The binder covers a largely helical patch, edged by loops and a strand, on a stress-response A/B barrel domain-containing protein from Agaricomycetes. It is an 84-residue minibinder that meets this surface with two helices.

Target sequence: MGIYHIVLIKFTAGTADEEIERWKEAALGLQEKIPVIKKVEVGKKIPHPFDQGWDNAVIFHFGGVDEMQSYFPHHEHIAYQKAFSSIIQDRLCFDFDVE

Starting binder: GVTITATAEDKEDEDGNEYKLVTVDIDGETMEASYLYKDGPNSKDDFQAQIYILDAIVNRLEEDGRDDLIVPVGIAVMAAFGYQ

Predicted starting complex, target first:
């Protein structure tokens, strides 16, 4: 049983590449800070005509819904969100279960 | 058993300033947290409001020695954000 918490991100216009790299490092670092996260994946966008302008994605893998729900109010997750909220123009969150 | 409910609403103060207010009730005892919008309610400011309000509520629960409630309260607050 596995839950994938998928977040698509549009960055604020003019965000420096260095800040985007810091965001990637911080997102990956959550895996070490929050034990319920099985894996974090973040990569490089491959442009697609139907991508609707989303700039990147991060994928969090959890063992179950309870684990994912405990992640949302976790101090390290909130700190991560606060640190990067100014460079995030928009998000789309999609969760699904892979049997 | 603990009974937890949460509501979230966008409000305006006496001076016309817009803010988000979250009220959490835990077995009849309430706590509130709010966030003053900078440019009015839009997706970016709404995200910041949600983050900062959730942070304030989690910190208050810790100060009260109720870390056991962080997850169930957090879930209730997140659900309230989705029903606006």
């Amino acid at each position: 049983m596995g839950i994938y918490h998928i977040v698509l991100i549009k960055f604020t216009a003019g965000t420096a590449d260095e800040e985007i790299e810091r965001w990637k490092e911080a997102a990956l670092g959550l895996q070490e800070k929050i034990p319920v996260i099985k894996k974090v994946e973040v990569g490089k966008k491959i442009p697609h005509p139907f991508d609707q302008g989303w700039d990147n994605a991060v994928i969090f893998h959890f063992g179950g819904v309870d684990e994912m729900q405990s992640y949302f109010p976790h101090h390290e997750h909130i700190a991560y969100q606060k640190a990067f909220s100014s460079i995030i123009q928009d998000r789309l969150c999609f969760d699904f279960d892979v049997e | 058993g603990v009974t937890i409910t949460a509501t979230a609403e966008d409000k305006e103060d006496e001076d016309g300033n817009e803010y988000k207010l979250v009220t959490v009730d835990i077995d009849g005892e309430t706590m509130e947290a709010s966030y003053l919008y900078k440019d009015g309610p839009n997706s970016k400011d709404d995200f910041q409001a949600q983050i900062y309000i959730l942070d304030a509520i989690v910190n208050r629960l810790e100060e009260d020695g109720r870390d056991d409630l962080i997850v169930p309260v957090g879930i209730a607050v997140m659900a309230a954000f989705g029903y606006q």

All structures and outcomes here are model predictions, untested by experiment. Each trial makes one substitution in the baseline, the best binder so far, and only improvements are carried forward.

## Trial 1: Val58 to Pro

Val58, in the binder's first helix, rests against the target's His75. Is Pro here beneficial, detrimental or neutral?

Prediction: Highly detrimental. No reliable bound arrangement emerges. Proline lacks a backbone NH and probably disrupts the helix.

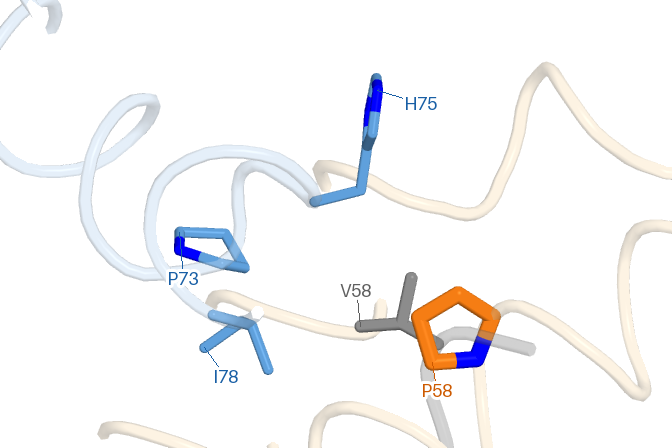
Val58 to Pro near Pro73, His75 and Ile78, with the old side chain gray, the new one orange and target residues blue. These views use one predicted model apiece and draw its polar contacts as dashes; the text goes by what most predictions agree on, which may be fewer bonds.

## Trial 2: Ser43 to Gln

Ser43, early in the first helix, grazes the target's Gln89 and Asp90. Does Gln weaken binding?

Prediction: No, modelled binding is about the same. Gln43 finds no lasting partner. The binder's Lys44 loses the target's Ser86 and Phe47 loses Gln81, while Val71 gains Gln69, changes that may roughly cancel.

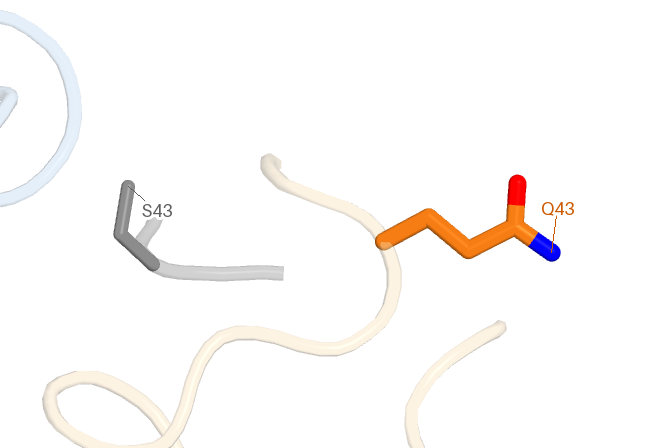
Ser43 to Gln, with the old binder laid onto the new pose.

## Trial 3: Ile70 to Met

Ile70, in the second helix, lies against the target's Pro73. Should Met go into an affinity-maturation round?

Prediction: No; it is expected to undermine binding. Met70 only brushes Pro73 and His75. A flexible chain probably supports the proline ring less well than branched isoleucine.

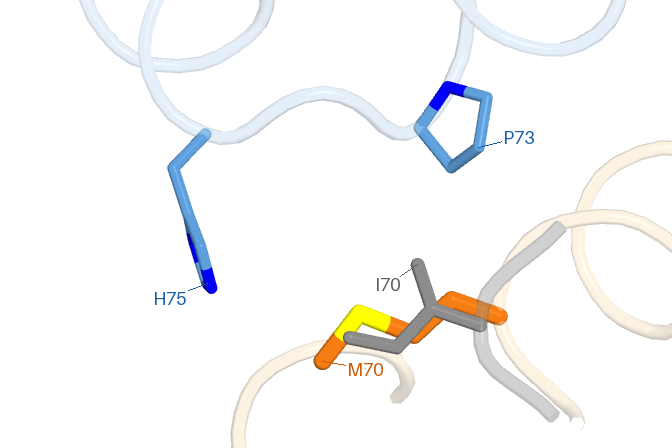
Ile70 to Met near the target's Pro73 and His75.

## Trial 4: Leu54 to Trp

Leu54, in the first helix, contacts the target's Pro73 and Ile78. Which label suits Trp: beneficial, detrimental or neutral?

Prediction: Strongly detrimental. The model cannot place the binder with confidence. The double ring may be too bulky for this hydrophobic spot.

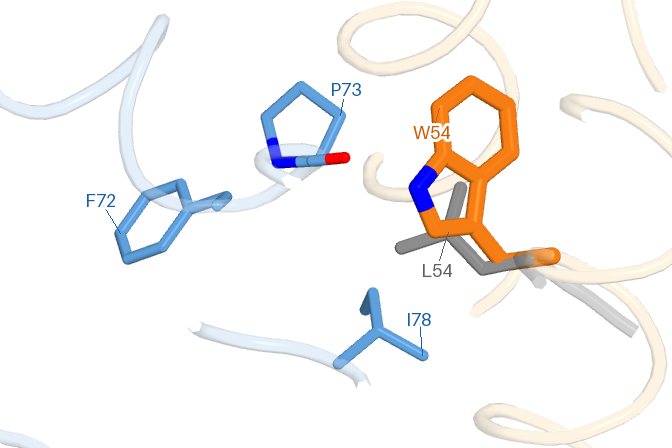
Leu54 to Trp near the target's Phe72, Pro73 and Ile78.

## Trial 5: Asp55 to Leu

Asp55, in the first helix, touches the target's Ile78 and forms a salt bridge with Lys82. Does Leu make a weaker binder?

Prediction: Yes, far weaker in the model, which finds no convincing complex. Leucine cannot pair with the lysine's positive charge, a likely cause.

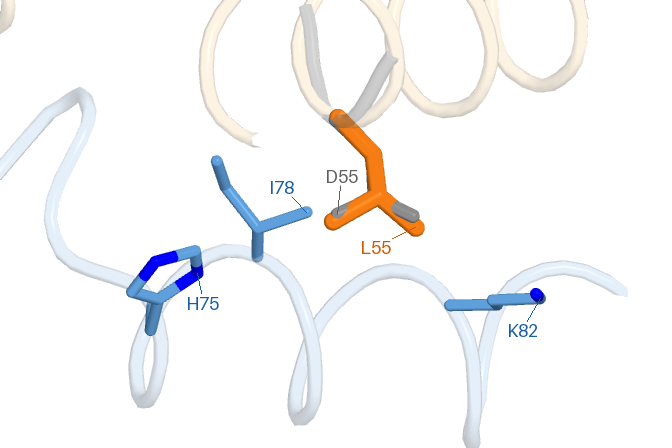
Asp55 to Leu near the target's His75, Ile78 and Lys82.

## Trial 6: Ile75 to Val

Ile75, in the binder's second helix, meets the target's Gln69. Does Val belong in affinity maturation?

Prediction: Yes; it boosts computed binding and joins the baseline. Val75 still meets Gln69, while the binder's Lys44 loses the target's Ser86 and Phe47 loses Ser85. The smaller side chain may fit more easily, but the contacts do not explain the gain.

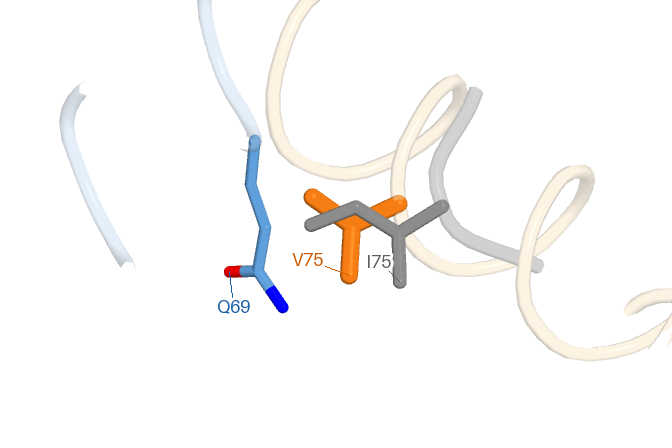
Ile75 to Val beside the target's Gln69.

## Trial 7: Val58 to Leu

Val58 still rests on the target's His75. Is Leu beneficial, detrimental or neutral?

Prediction: Very detrimental. The binder shifts, Leu58 moves onto the target's Pro73, and the binder's Leu54 loses that contact. Added contacts with the target's Ser85 do not compensate. Leucine can keep a helix intact, unlike proline, so its extra length is the likelier problem.

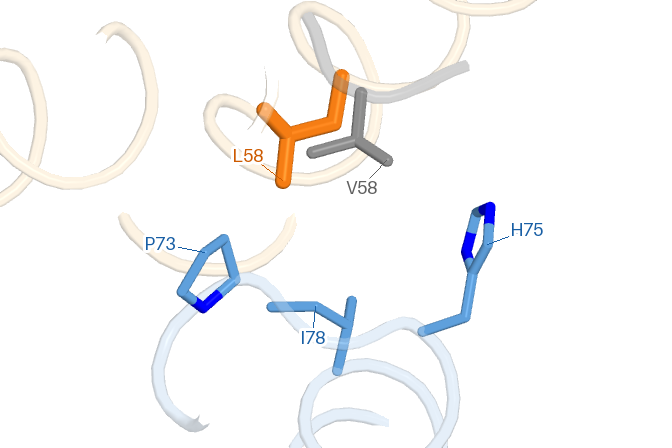
Val58 to Leu near the target's Pro73, His75 and Ile78.

## Trial 8: Asp55 to Thr

In this baseline, Asp55 leans on the target's Ile78 and pairs with Lys82. Does Thr weaken binding?

Prediction: Yes, a large loss is expected, with no dependable docking. Polar threonine fares as badly as hydrophobic leucine, suggesting that the negative charge matters.

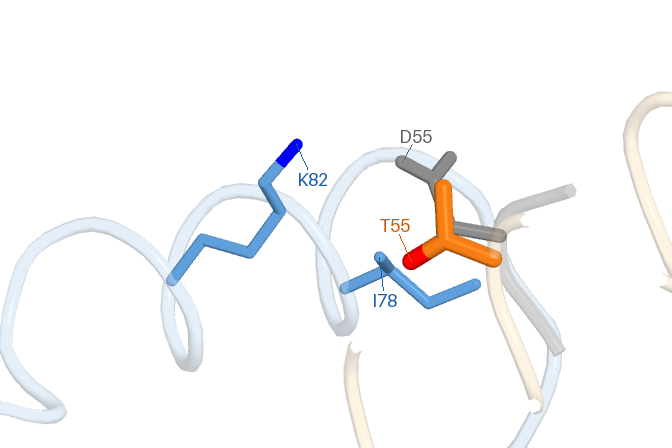
Asp55 to Thr near the target's Ile78 and Lys82.

## Trial 9: Phe47 to Lys

Phe47, in the first helix, lies against the target's Gln81 and Arg91. Should Lys advance to affinity maturation?

Prediction: No; modelled binding falls sharply. Lys47 merely skims the target's Asp90 and Arg91, while the binder's Val58 loses His75 and Met78 loses Phe72. Lysine probably forfeits the ring's broad packing and may be repelled by the arginine.

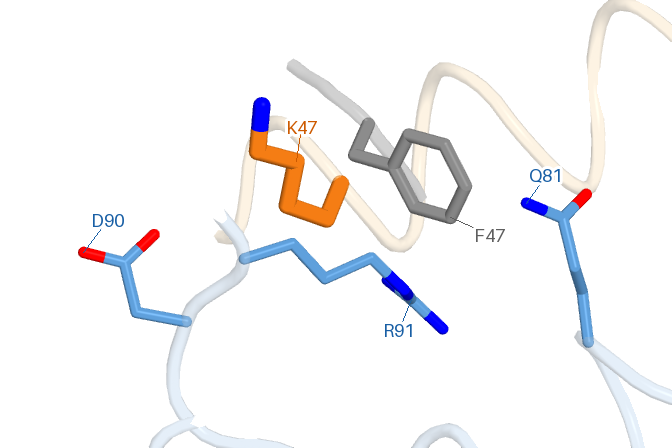
Phe47 to Lys near the target's Gln81, Asp90 and Arg91.

## Trial 10: Tyr52 to Phe

Tyr52, in the first helix, sits against the target's Lys82. Would you call Phe beneficial, detrimental or neutral?

Prediction: Neutral, so tyrosine stays. Phe52 makes the same contact, suggesting that the hydroxyl adds little to the ring's packing.

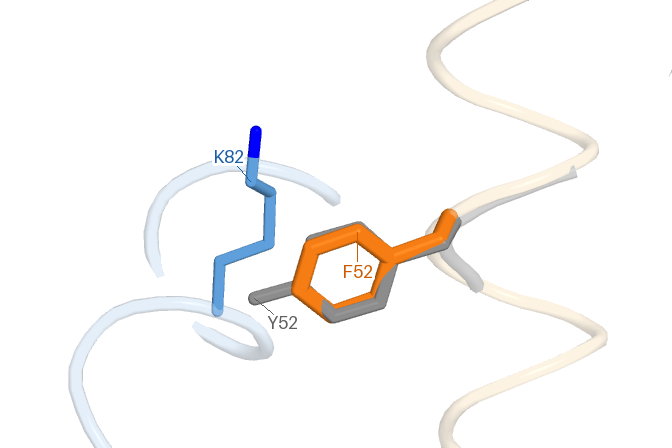
Tyr52 to Phe beside the target's Lys82.

## Trial 11: Tyr35 to Trp

Tyr35, in the binder's third strand, has no consistent contact with the target. Does Trp make a weaker binder?

Prediction: No, a stronger one in the model, and Trp35 enters the baseline. It too stays clear of the target. The binder's Lys44 regains the target's Ser86 and Phe47 regains Ser85, while Leu54 loses Pro73 and Val58 loses His75. The effect is presumably indirect, perhaps through packing within the binder.

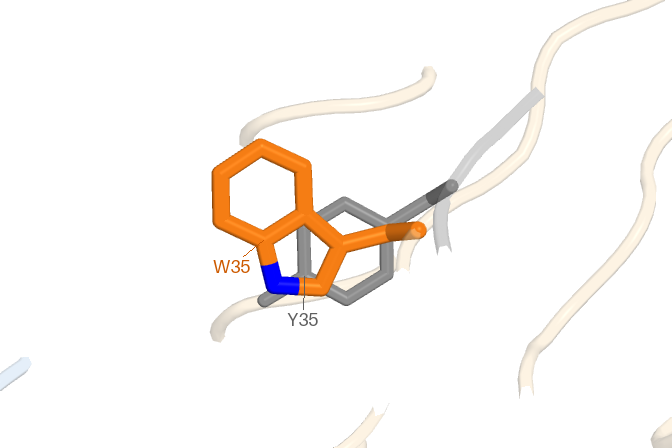
Tyr35 to Trp, with no target residue close enough to draw.

## Trial 12: Ile70 to Tyr

Ile70 still contacts the target's Pro73. Is Tyr worth taking into affinity maturation?

Prediction: No; it is expected to undermine binding badly. Tyr70 hardly reaches Pro73, and the binder's Phe47 and Gln48 lose the target's Ser85. As with methionine, a longer side chain seems to fit poorly.

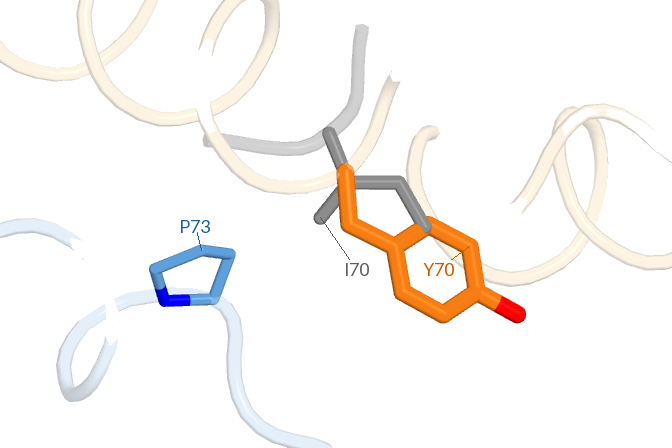
Ile70 to Tyr beside the target's Pro73.

## Trial 13: Leu54 to Phe

Leu54 now touches only the target's Ile78. Is Phe beneficial, detrimental or neutral?

Prediction: Beneficial, and Phe54 joins the baseline. It contacts the target's Phe72, Pro73 and Ile78, and the binder's Val58 gains Pro73. A single ring apparently fills space that leucine leaves open, without tryptophan's bulk.

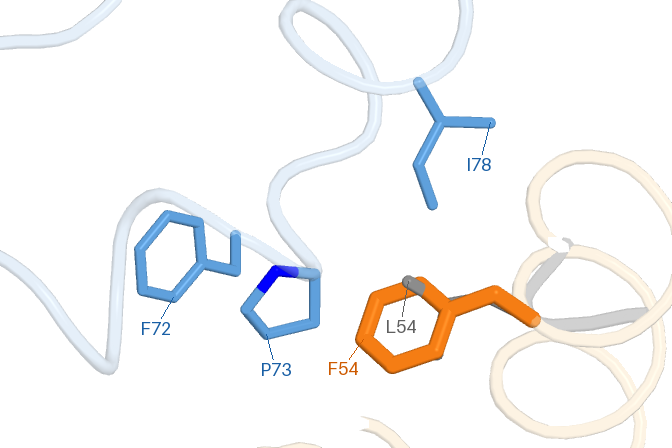
Leu54 to Phe near the target's Phe72, Pro73 and Ile78.

## Trial 14: Gln48 to Leu

Gln48, in the first helix, rests on the target's Ser85 and hydrogen-bonds to it. Does Leu weaken binding?

Prediction: Yes, computed binding is much weaker. Leu48 only grazes Ser85, and the binder's Ser43, Lys44 and Phe47 lose contacts with the target's Gln89, Ser86 and Ser85, respectively. The amide's hydrogen bond probably steadies this end of the helix.

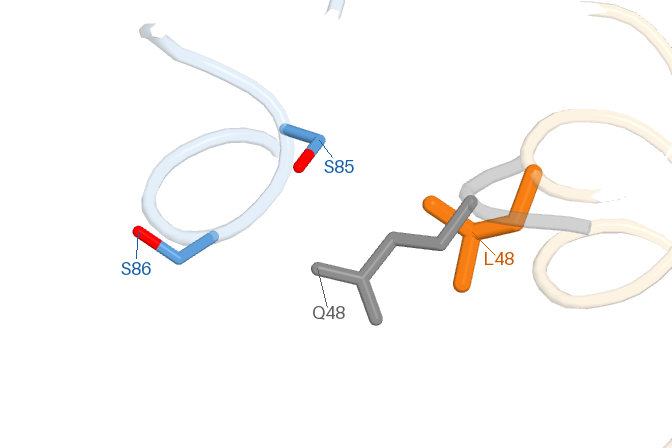
Gln48 to Leu near the target's Ser85 and Ser86.

## Trial 15: Ile51 to Leu

Ile51, in the first helix, presses against the target's Gln81 and Lys82. Should Leu go into affinity maturation?

Prediction: No; modelled binding drops steeply. Leu51 keeps both partners, but the binder's Phe47 loses the target's Ile88, Gln48 loses packing with Ser85, and Gln50 loses a hydrogen bond to Arg91. The different branching may unsettle these neighbors.

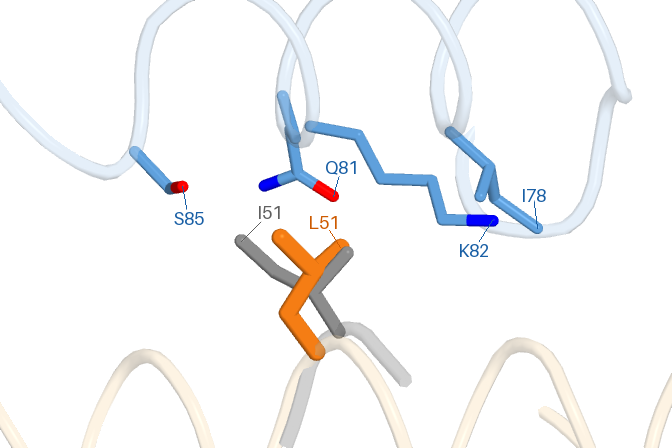
Ile51 to Leu near the target's Ile78, Gln81, Lys82 and Ser85.

## Trial 16: Glu62 to Lys

Glu62, late in the first helix, touches and hydrogen-bonds to the target's His75. Which describes Lys: beneficial, detrimental or neutral?

Prediction: Severely detrimental. Lys62 scarcely meets His75. The histidine seems to prefer a negatively charged hydrogen-bond acceptor to a positive amine.

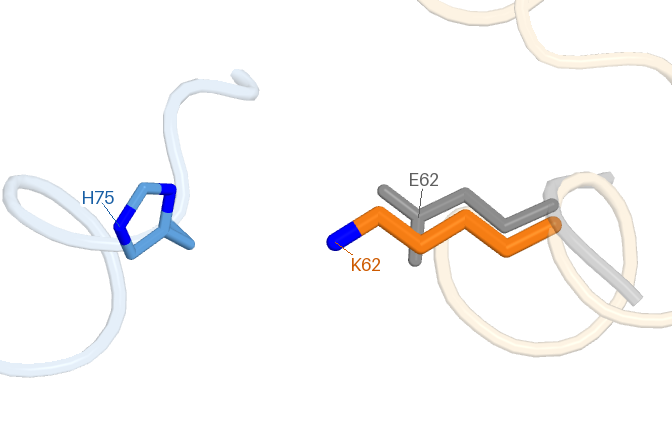
Glu62 to Lys beside the target's His75.

## Trial 17: Ser43 to Ala

Ser43 now hydrogen-bonds to the backbone of the target's Gln89. Does Ala make a weaker binder?

Prediction: Yes, far weaker in the model. Ala43 has no stable target contact. The binder's Lys44, Phe47 and Gln50 lose contacts with the target's Ser86, Gln81 and Arg91, respectively, though Val58 gains Ile78. Glutamine was tolerated before this bond formed, so either the bond matters in this baseline or the position simply needs polarity.

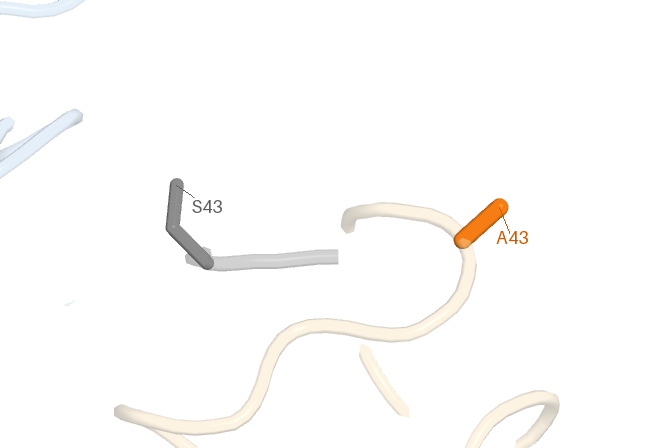
Ser43 to Ala, with the old binder laid onto the new pose.

## Trial 18: Phe54 to Tyr

Phe54 nestles against the target's Phe72, Pro73 and Ile78. Does Tyr merit a place in affinity maturation?

Prediction: No; expected binding suffers greatly. Tyr54 keeps Phe72 and Ile78 but loses Pro73, and the binder's Phe47 loses the target's Gln81. Like tryptophan, tyrosine adds bulk and a polar group that this spot probably cannot accommodate.

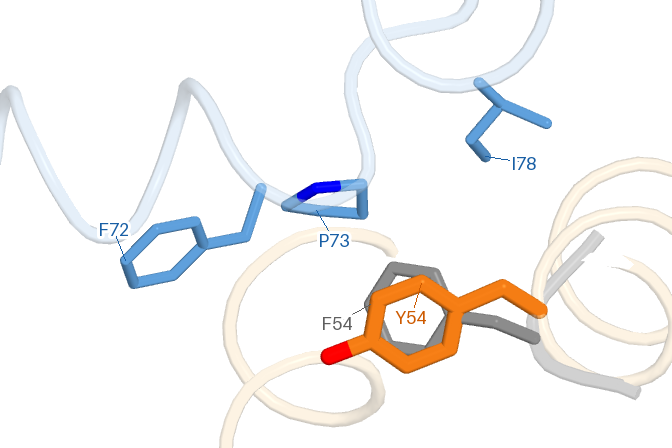
Phe54 to Tyr near the target's Phe72, Pro73 and Ile78.

## What this target wants

The best design combines Ile75 to Val, Tyr35 to Trp and Leu54 to Phe. It is predicted to bind far better than the starting binder, through a confidently modelled interface.

Final binder: GVTITATAEDKEDEDGNEYKLVTVDIDGETMEASWLYKDGPNSKDDFQAQIYIFDAIVNRLEEDGRDDLIVPVGVAVMAAFGYQ

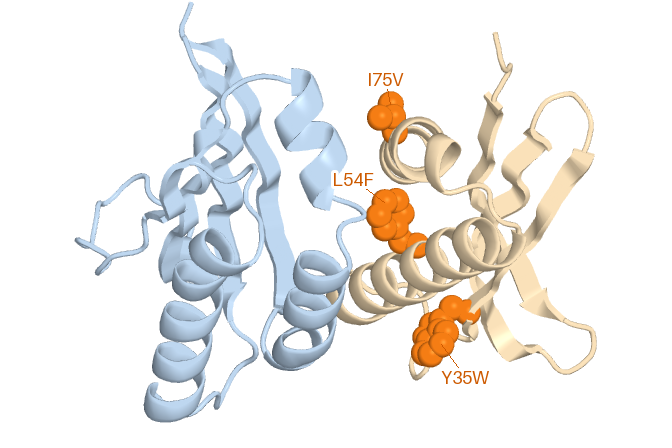
The final complex, with the target pale blue, the binder pale orange and side chains that differ from the start as orange spheres.

The predictions favor closely fitted hydrophobic side chains, mostly along the binder's first helix: Phe47 against the target's Gln81, Ser85, Ile88 and Arg91; Ile51 against Gln81 and Lys82; Phe54 against Phe72, Pro73 and Ile78; and compact Val58 beside Pro73. On the second helix they favor Ile70 against the target's Pro73 and Val75 against Gln69, and away from the interface, Trp35.

They also favor specific polar partners: the binder's Asp55 for the target's Lys82, Glu62 for His75, Gln48 for Ser85 and Ser43 for the Gln89 backbone. Binder position 52 accepts either Tyr or Phe.

In the binder, the predictions argue against proline at 58, longer side chains at 58 or 70, rings larger than phenylalanine at 54, leucine at 51, lysine at 47 or 62, nonpolar replacements at 43 or 48, and removing the charge at 55.